Scientist: The target is a probable inosine/xanthosine triphosphatase. The site spans helix, strand and loop, mixing hydrophobic and charged side chains, and the starting design is a 64-residue minibinder.

Target: MSAEPFKKSAVTVLVGSANPVKIESVRASFALYYKNVRVLPVSVESGVGIQPVGAETFIGAENRADALFRKNRSKKLGADFFAGIEGGIINLHGRWLSFGGVCIRDSAGRKGFGSSAMFELPGSVVKELLAGTELGDVMDKIQNGHNTKQKHGAVGFFTKGRIDRKKFYESGIIAALIPFLNRELFDGRA

Starting binder: MKKKLKELNPIEFETDDKEFAKEIIKSFKKYAKDLKNDGYNVDRIEIEYFKGGRRLKLSIYVYE

Predicted starting complex, target first:
Amino acid sequence: MSAEPFKKSAVTVLVGSANPVKIESVRASFALYYKNVRVLPVSVESGVGIQPVGAETFIGAENRADALFRKNRSKKLGADFFAGIEGGIINLHGRWLSFGGVCIRDSAGRKGFGSSAMFELPGSVVKELLAGTELGDVMDKIQNGHNTKQKHGAVGFFTKGRIDRKKFYESGIIAALIPFLNRELFDGRA
Amino acid sequence: MKKKLKELNPIEFETDDKEFAKEIIKSFKKYAKDLKNDGYNVDRIEIEYFKGGRRLKLSIYVYE
Repeated sequence: MSAEPFKKSAVTVLVGSANPVKIESVRASFALYYKNVRVLPVSVESGVGIQPVGAETFIGAENRADALFRKNRSKKLGADFFAGIEGGIINLHGRWLSFGGVCIRDSAGRKGFGSSAMFELPGSVVKELLAGTELGDVMDKIQNGHNTKQKHGAVGFFTKGRIDRKKFYESGIIAALIPFLNRELFDGRA
Repeated sequence: MKKKLKELNPIEFETDDKEFAKEIIKSFKKYAKDLKNDGYNVDRIEIEYFKGGRRLKLSIYVYE
């Protein structure tokens, strides 16, 4: 890995969420490649439903990144990257999986997509999600029914604490950075 | 016990748009509120103004 971009770069990243886990995941992921990372939470809409399904997850992430870019231009913030992160579910081969979809856009309009790991959801959970209940609310019901004193996000609860949400989102954010880290290969100039 | 007060992820930006600044402050307050809900021991939030109000620094202080 080259130390030069890391040493010479300072970046501002707009993130379309005030969620602390997403903010910290963005900061930590960018900090692997830039030495002076600032992350600014900016409220934007996803343009998709409360519980995105399949491609809606990436459409919502992209819509957030695009809205952040437009706010950056109109407000002249001078930010460098615009990160949209959307939780969703997808049916693959007859099984319902939960995941986080990520779209990162830069000021030049280049986009990168990535996702967290996917994990299978119980049918009872999926039923509630498809009926319009947010995953967080479903998880609150389950955790209350188990009389737990600590709240976890879905991935934390179902992995018995082995996967935390920060690392969960970090993998998707790092993956979404691939086109920016490998510009010549993605531009066809390699 | 050595509880340390830590400045968590300070945010600085410049804007001439007062309405946008208010929007960012609202998002920052929600961020801090959600930190409390996630179990962080949040001590306080600070909003500092510089350059006649065109530059803001937003900070959250937590105990580790």

Colleague: Every structure and outcome here is computed, with no experiment behind it. Each candidate is compared with the reference, the best design so far.

Scientist: Binder Glu23 forms a salt bridge with target Lys71. Does glutamate 23 to serine make the predicted association less stable?

Colleague: Yes, it becomes less stable, and no reliable pose emerges. Losing the charge or glutamate's helix preference may contribute.

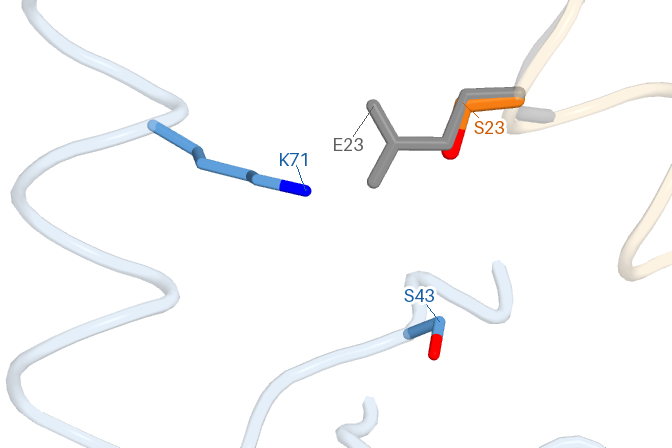
Glutamate 23 to serine, overlaid on the reference pose near target Ser43 and Lys71, with the old side chain gray, the new orange and target residues blue. The close-ups each come from a single predicted structure, whose polar contacts are dashed; the text goes by what most predictions agree on, which may be fewer bonds.

Scientist: Binder Tyr31 rests against target Pro20 and Ile23 and hydrogen-bonds to target Glu24. Does tyrosine 31 to leucine reduce predicted affinity?

Colleague: Yes, it reduces it, leaving the pose uncertain. Leucine lacks both ring and hydroxyl, and either could matter.

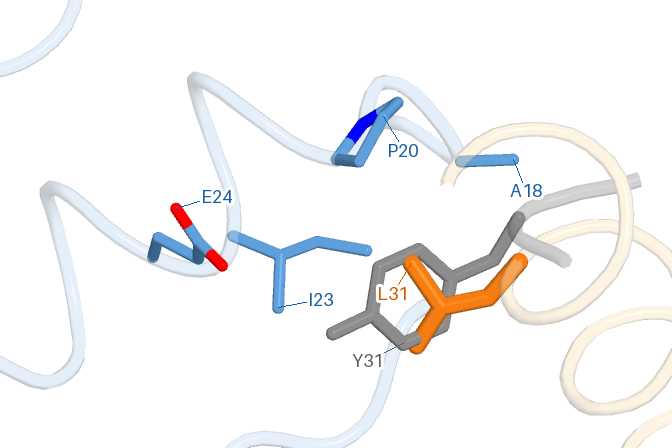
Tyrosine 31 to leucine, with target Ala18, Pro20, Ile23 and Glu24.

Scientist: Binder Leu8 grazes target Glu24, while binder Asp17 pairs with target Lys75. Say we combine leucine 8 to arginine and aspartate 17 to arginine. Gain, loss or no real change in predicted binding?

Colleague: Loss, without a dependable pose. Arg17 might repel the target's Lys75, but the replacements cannot be judged separately.

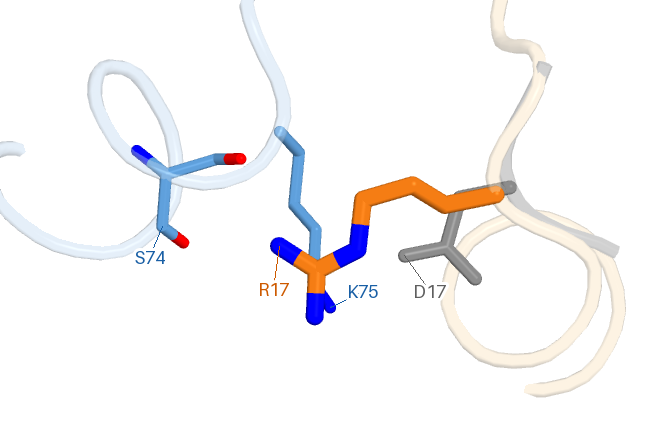
Aspartate 17 to arginine, overlaid on the reference pose near target Ser74 and Lys75.

Scientist: Binder Ile24 touches target Leu40 and Val42. Is isoleucine 24 to threonine, with tyrosine 31 to methionine, expected to keep, gain or lose binding?

Colleague: Likely to lose it, and the placement is unclear. Reduced hydrophobic packing at 24 or the missing tyrosine could be responsible.

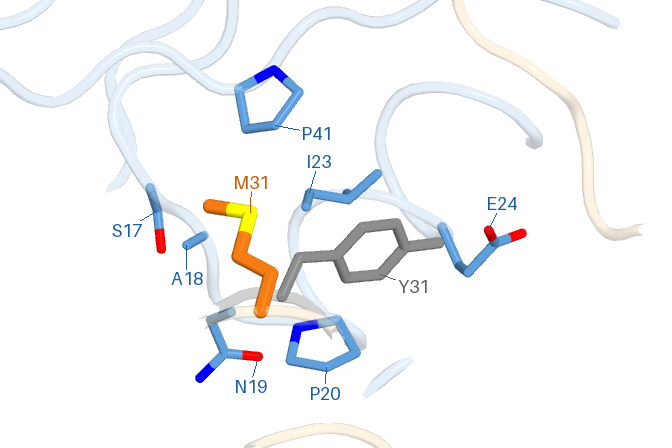
Tyrosine 31 to methionine, overlaid on the reference pose near target Pro20, Ile23 and Glu24.

Scientist: Binder Asp38 skims target Pro20 and Val21, and binder Ile60 makes no lasting contact. Do aspartate 38 to glutamate and isoleucine 60 to valine destabilize the modelled association?

Colleague: No, it becomes more stable, and this candidate becomes the reference. Binder Glu38 packs against target Val21 and forms a salt bridge with target Arg165. Its longer reach plausibly helps, though Val60, still away from the target, may contribute.

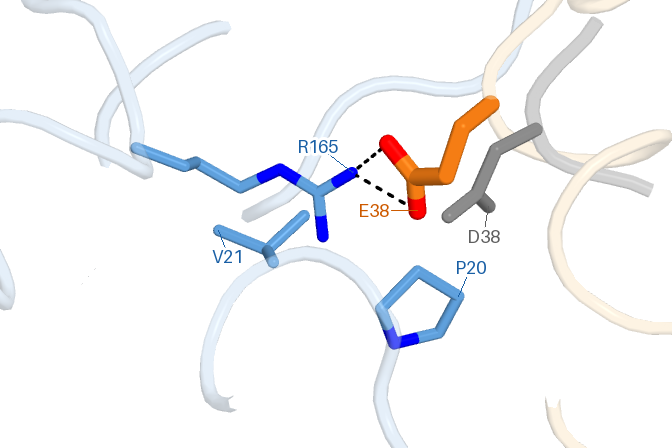
Aspartate 38 to glutamate, with target Pro20, Val21 and Arg165.

Scientist: Returning to the binder residue over target Leu40 and Val42, does isoleucine 24 to alanine reduce predicted affinity?

Colleague: Yes, sharply, and no trustworthy pose remains. A lone methyl group probably leaves that hydrophobic patch poorly covered.

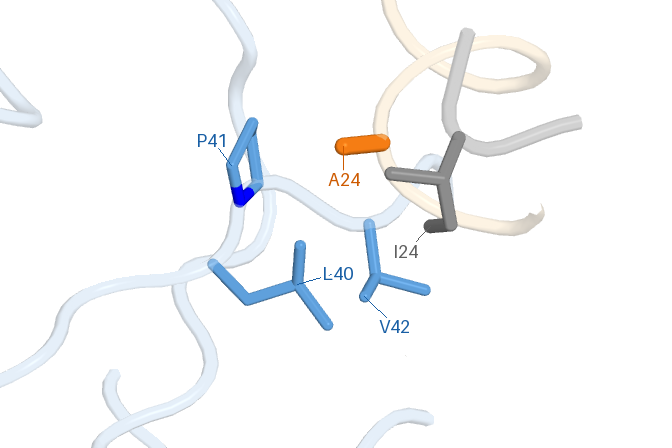
Isoleucine 24 to alanine, with target Leu40, Pro41 and Val42.

Scientist: Binder Phe20 touches target Val42, Lys71, Lys75 and Leu77, and binder Tyr31 still bonds to target Glu24. Say we make phenylalanine 20 to leucine and tyrosine 31 to tryptophan. What happens to predicted binding?

Colleague: A loss, with the pose unresolved. Leucine may cover too little, or tryptophan may fit poorly where tyrosine sits. The pairing hides which.

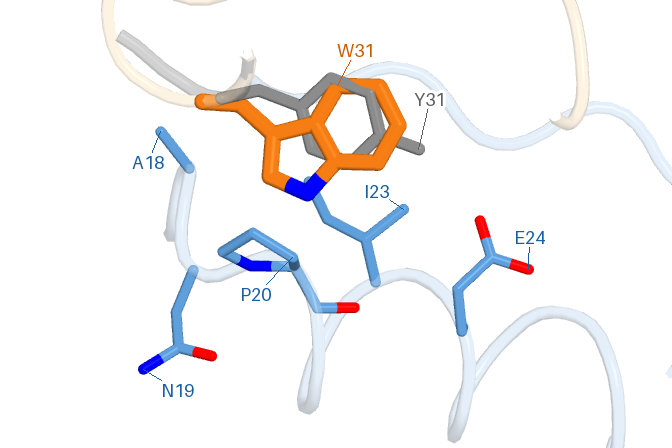
Tyrosine 31 to tryptophan, overlaid on the reference pose near target Pro20, Ile23 and Glu24.

Scientist: Back at the binder's salt bridge to target Lys71, is glutamate 23 to isoleucine expected to keep, gain or lose binding?

Colleague: Likely to lose a great deal, with no convincing pose. Like serine, isoleucine removes the charge and suits a helix less well, but the contacts do not explain the larger drop.

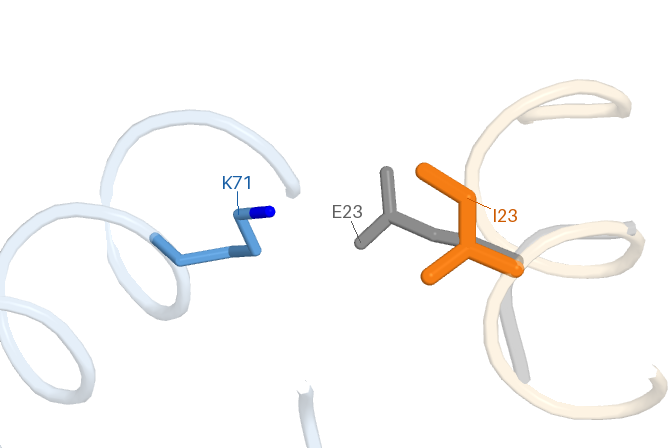
Glutamate 23 to isoleucine, overlaid on the reference pose near target Lys71.

Scientist: Binder Pro10, in the first strand, only brushes target Arg27. Does proline 10 to glycine make the predicted association less stable?

Colleague: No, it becomes more stable, giving a new reference. Binder Gly10 makes a backbone hydrogen bond to target Arg38. Binder Leu8 now packs against target Glu24 and Arg27, with a backbone bond to the latter, while binder Ile11 leaves target Pro41. Removing proline frees a backbone NH and loosens the strand, which probably lets it settle against the target.

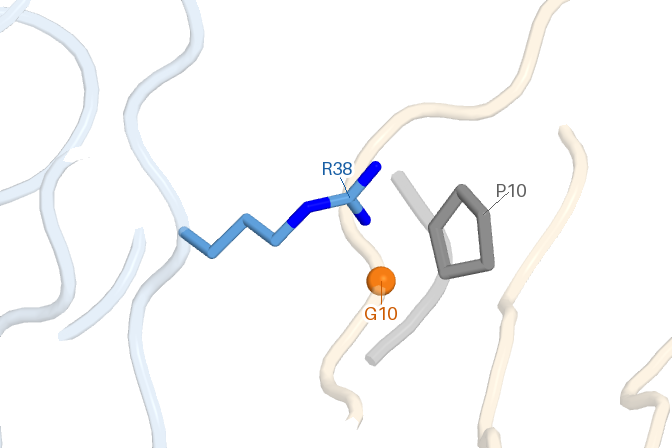
Proline 10 to glycine, with target Arg38.

Scientist: Binder Ile11 still touches target Leu40. Does isoleucine 11 to valine reduce predicted affinity?

Colleague: No, it raises it, so this replacement is carried forward. Binder Val11 contacts both Arg38 and Leu40 of the target, perhaps because a smaller, strand-friendly residue sits closer. Binder Glu23 loses its salt bridge, so that pairing seems dispensable here.

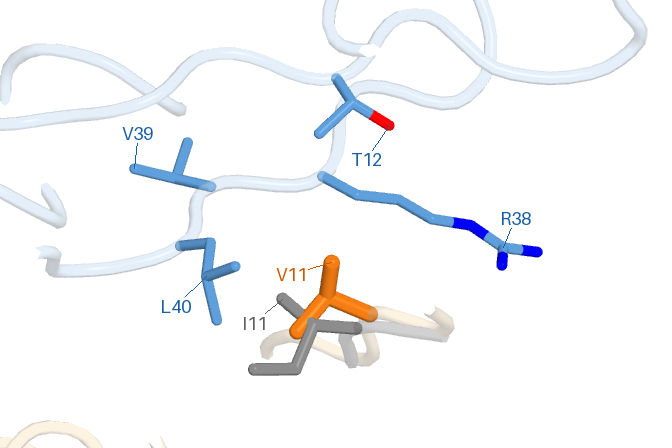
Isoleucine 11 to valine, with target Thr12, Arg38, Val39 and Leu40.

Scientist: Say we make isoleucine 24 to leucine, over target Leu40 and Val42. Predicted gain, loss or no real change?

Colleague: Gain, and the reference updates. Binder Leu24 touches the same two residues, so contacts alone do not explain it. Leucine keeps the bulk that alanine and threonine lack, and may suit the helix better than isoleucine.

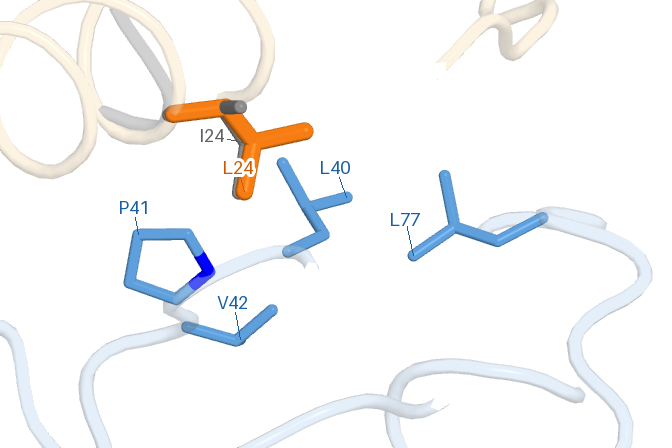
Isoleucine 24 to leucine, with target Leu40, Pro41, Val42 and Leu77.

Scientist: Binder Asp34 lies against target Pro20. What is expected of binding with aspartate 34 to glutamate?

Colleague: Likely to stay about the same, so the reference stands. Binder Glu34 also touches target Pro20, and its extra length apparently finds no new partner.

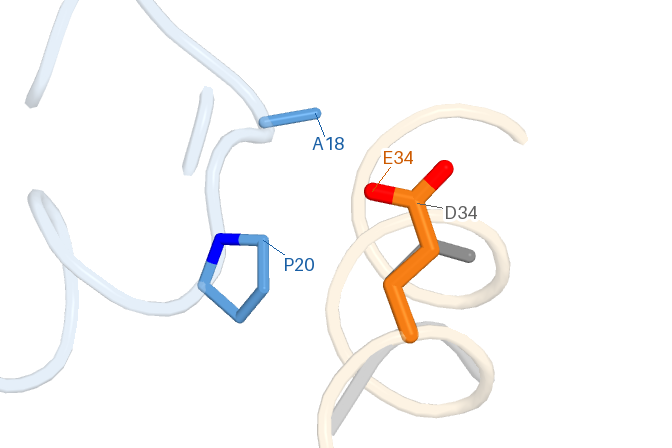
Aspartate 34 to glutamate, with target Ala18 and Pro20.

Scientist: Binder Thr15 has marginal contact with target Lys75. Does threonine 15 to leucine make the modelled association less stable?

Colleague: No, stability is about the same, and Thr15 stays. Leucine only skims target Lys75 and Leu77, probably burying little. Binder Glu23 regains its salt bridge, while binder Tyr31 stops packing against target Glu24.

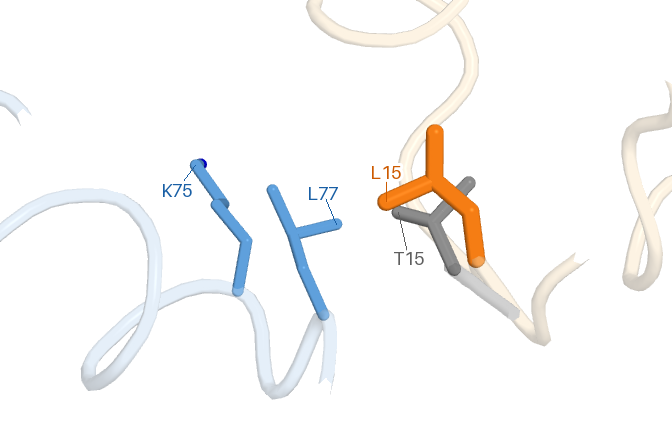
Threonine 15 to leucine, with target Lys75 and Leu77.

Scientist: Binder Phe13 sits on target Leu40 and Leu77. Does phenylalanine 13 to asparagine reduce predicted affinity?

Colleague: Yes, greatly. Asparagine makes only faint contact with target Lys76 and Leu77, and binder Leu24 loses target Val42. The ring seems to anchor a hydrophobic cluster that a small polar group cannot sustain.

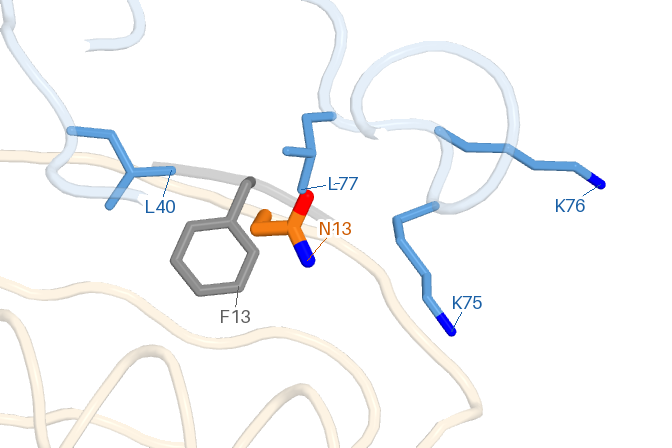
Phenylalanine 13 to asparagine, with target Leu40, Lys75, Lys76 and Leu77.

Scientist: Binder Leu8 packs against target Glu24 and Arg27, with a backbone bond to that arginine. Say we make leucine 8 to tryptophan. Predicted gain, loss or no real change?

Colleague: Loss. Tryptophan keeps those contacts and adds a hydrogen bond to target Glu24, but binder Phe28 and Tyr31 lose their packing against target Pro41 and Glu24, respectively. The bulky ring may displace the binder's helix.

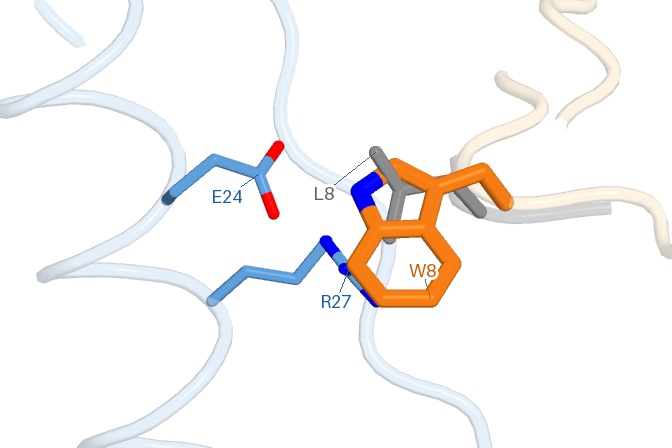
Leucine 8 to tryptophan, with target Glu24 and Arg27.

Scientist: Binder Lys51 and Ser59 have no consistent target contact. Is lysine 51 to aspartate, with serine 59 to arginine, expected to keep, gain or lose binding?

Colleague: Likely to lose it. Neither new residue engages the target, though binder Tyr31 stops packing against target Glu24. The contacts offer no clear cause, and the effect may be indirect.

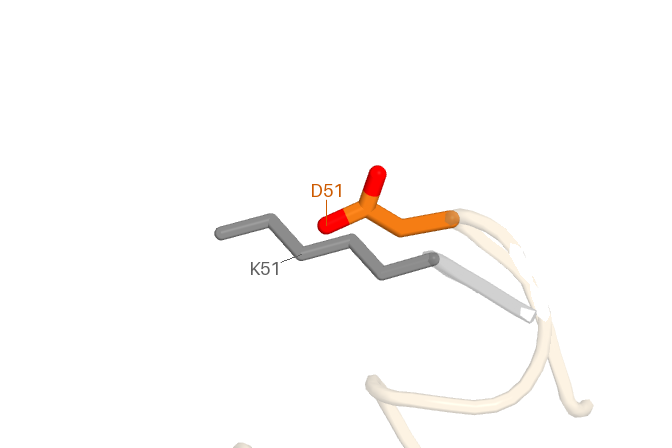
Lysine 51 to aspartate, with no target residue close enough to draw.

Scientist: Which design comes out best overall?

Colleague: The one carrying Gly10, Val11, Leu24, Glu38 and Val60. Its predicted binding is far better than the starting design's, with a confidently modelled interface.

Final binder: MKKKLKELNGVEFETDDKEFAKELIKSFKKYAKDLKNEGYNVDRIEIEYFKGGRRLKLSVYVYE

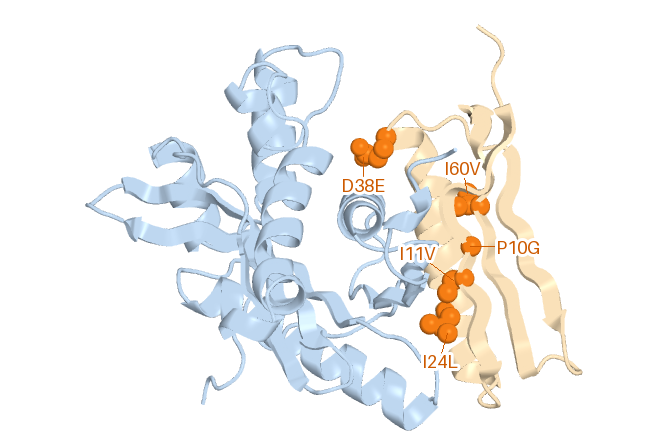
The final complex, with the target pale blue, the binder pale orange and side chains that differ from the start as orange spheres.

Scientist: So what does this target want from a binder?

Colleague: The predictions favor substantial hydrophobic side chains over the target's Leu40, Val42 and Leu77, especially binder Phe13 and Leu24, with Phe20 alongside. They favor a binder strand with Leu8, Gly10 and Val11, making backbone bonds to target Arg27 and Arg38, and binder Tyr31 against target Pro20, Ile23 and Glu24.

Acidic binder residues at 17 and 38 complement target Lys75 and Arg165, although neither is tested alone. Binder Glu23 is preferred to serine or isoleucine even though its salt bridge comes and goes, while positions 15 and 34 tolerate the replacements tried. The predictions argue against proline at binder position 10, a small or polar residue at 13 or 24, tryptophan at 8, and giving up Tyr31.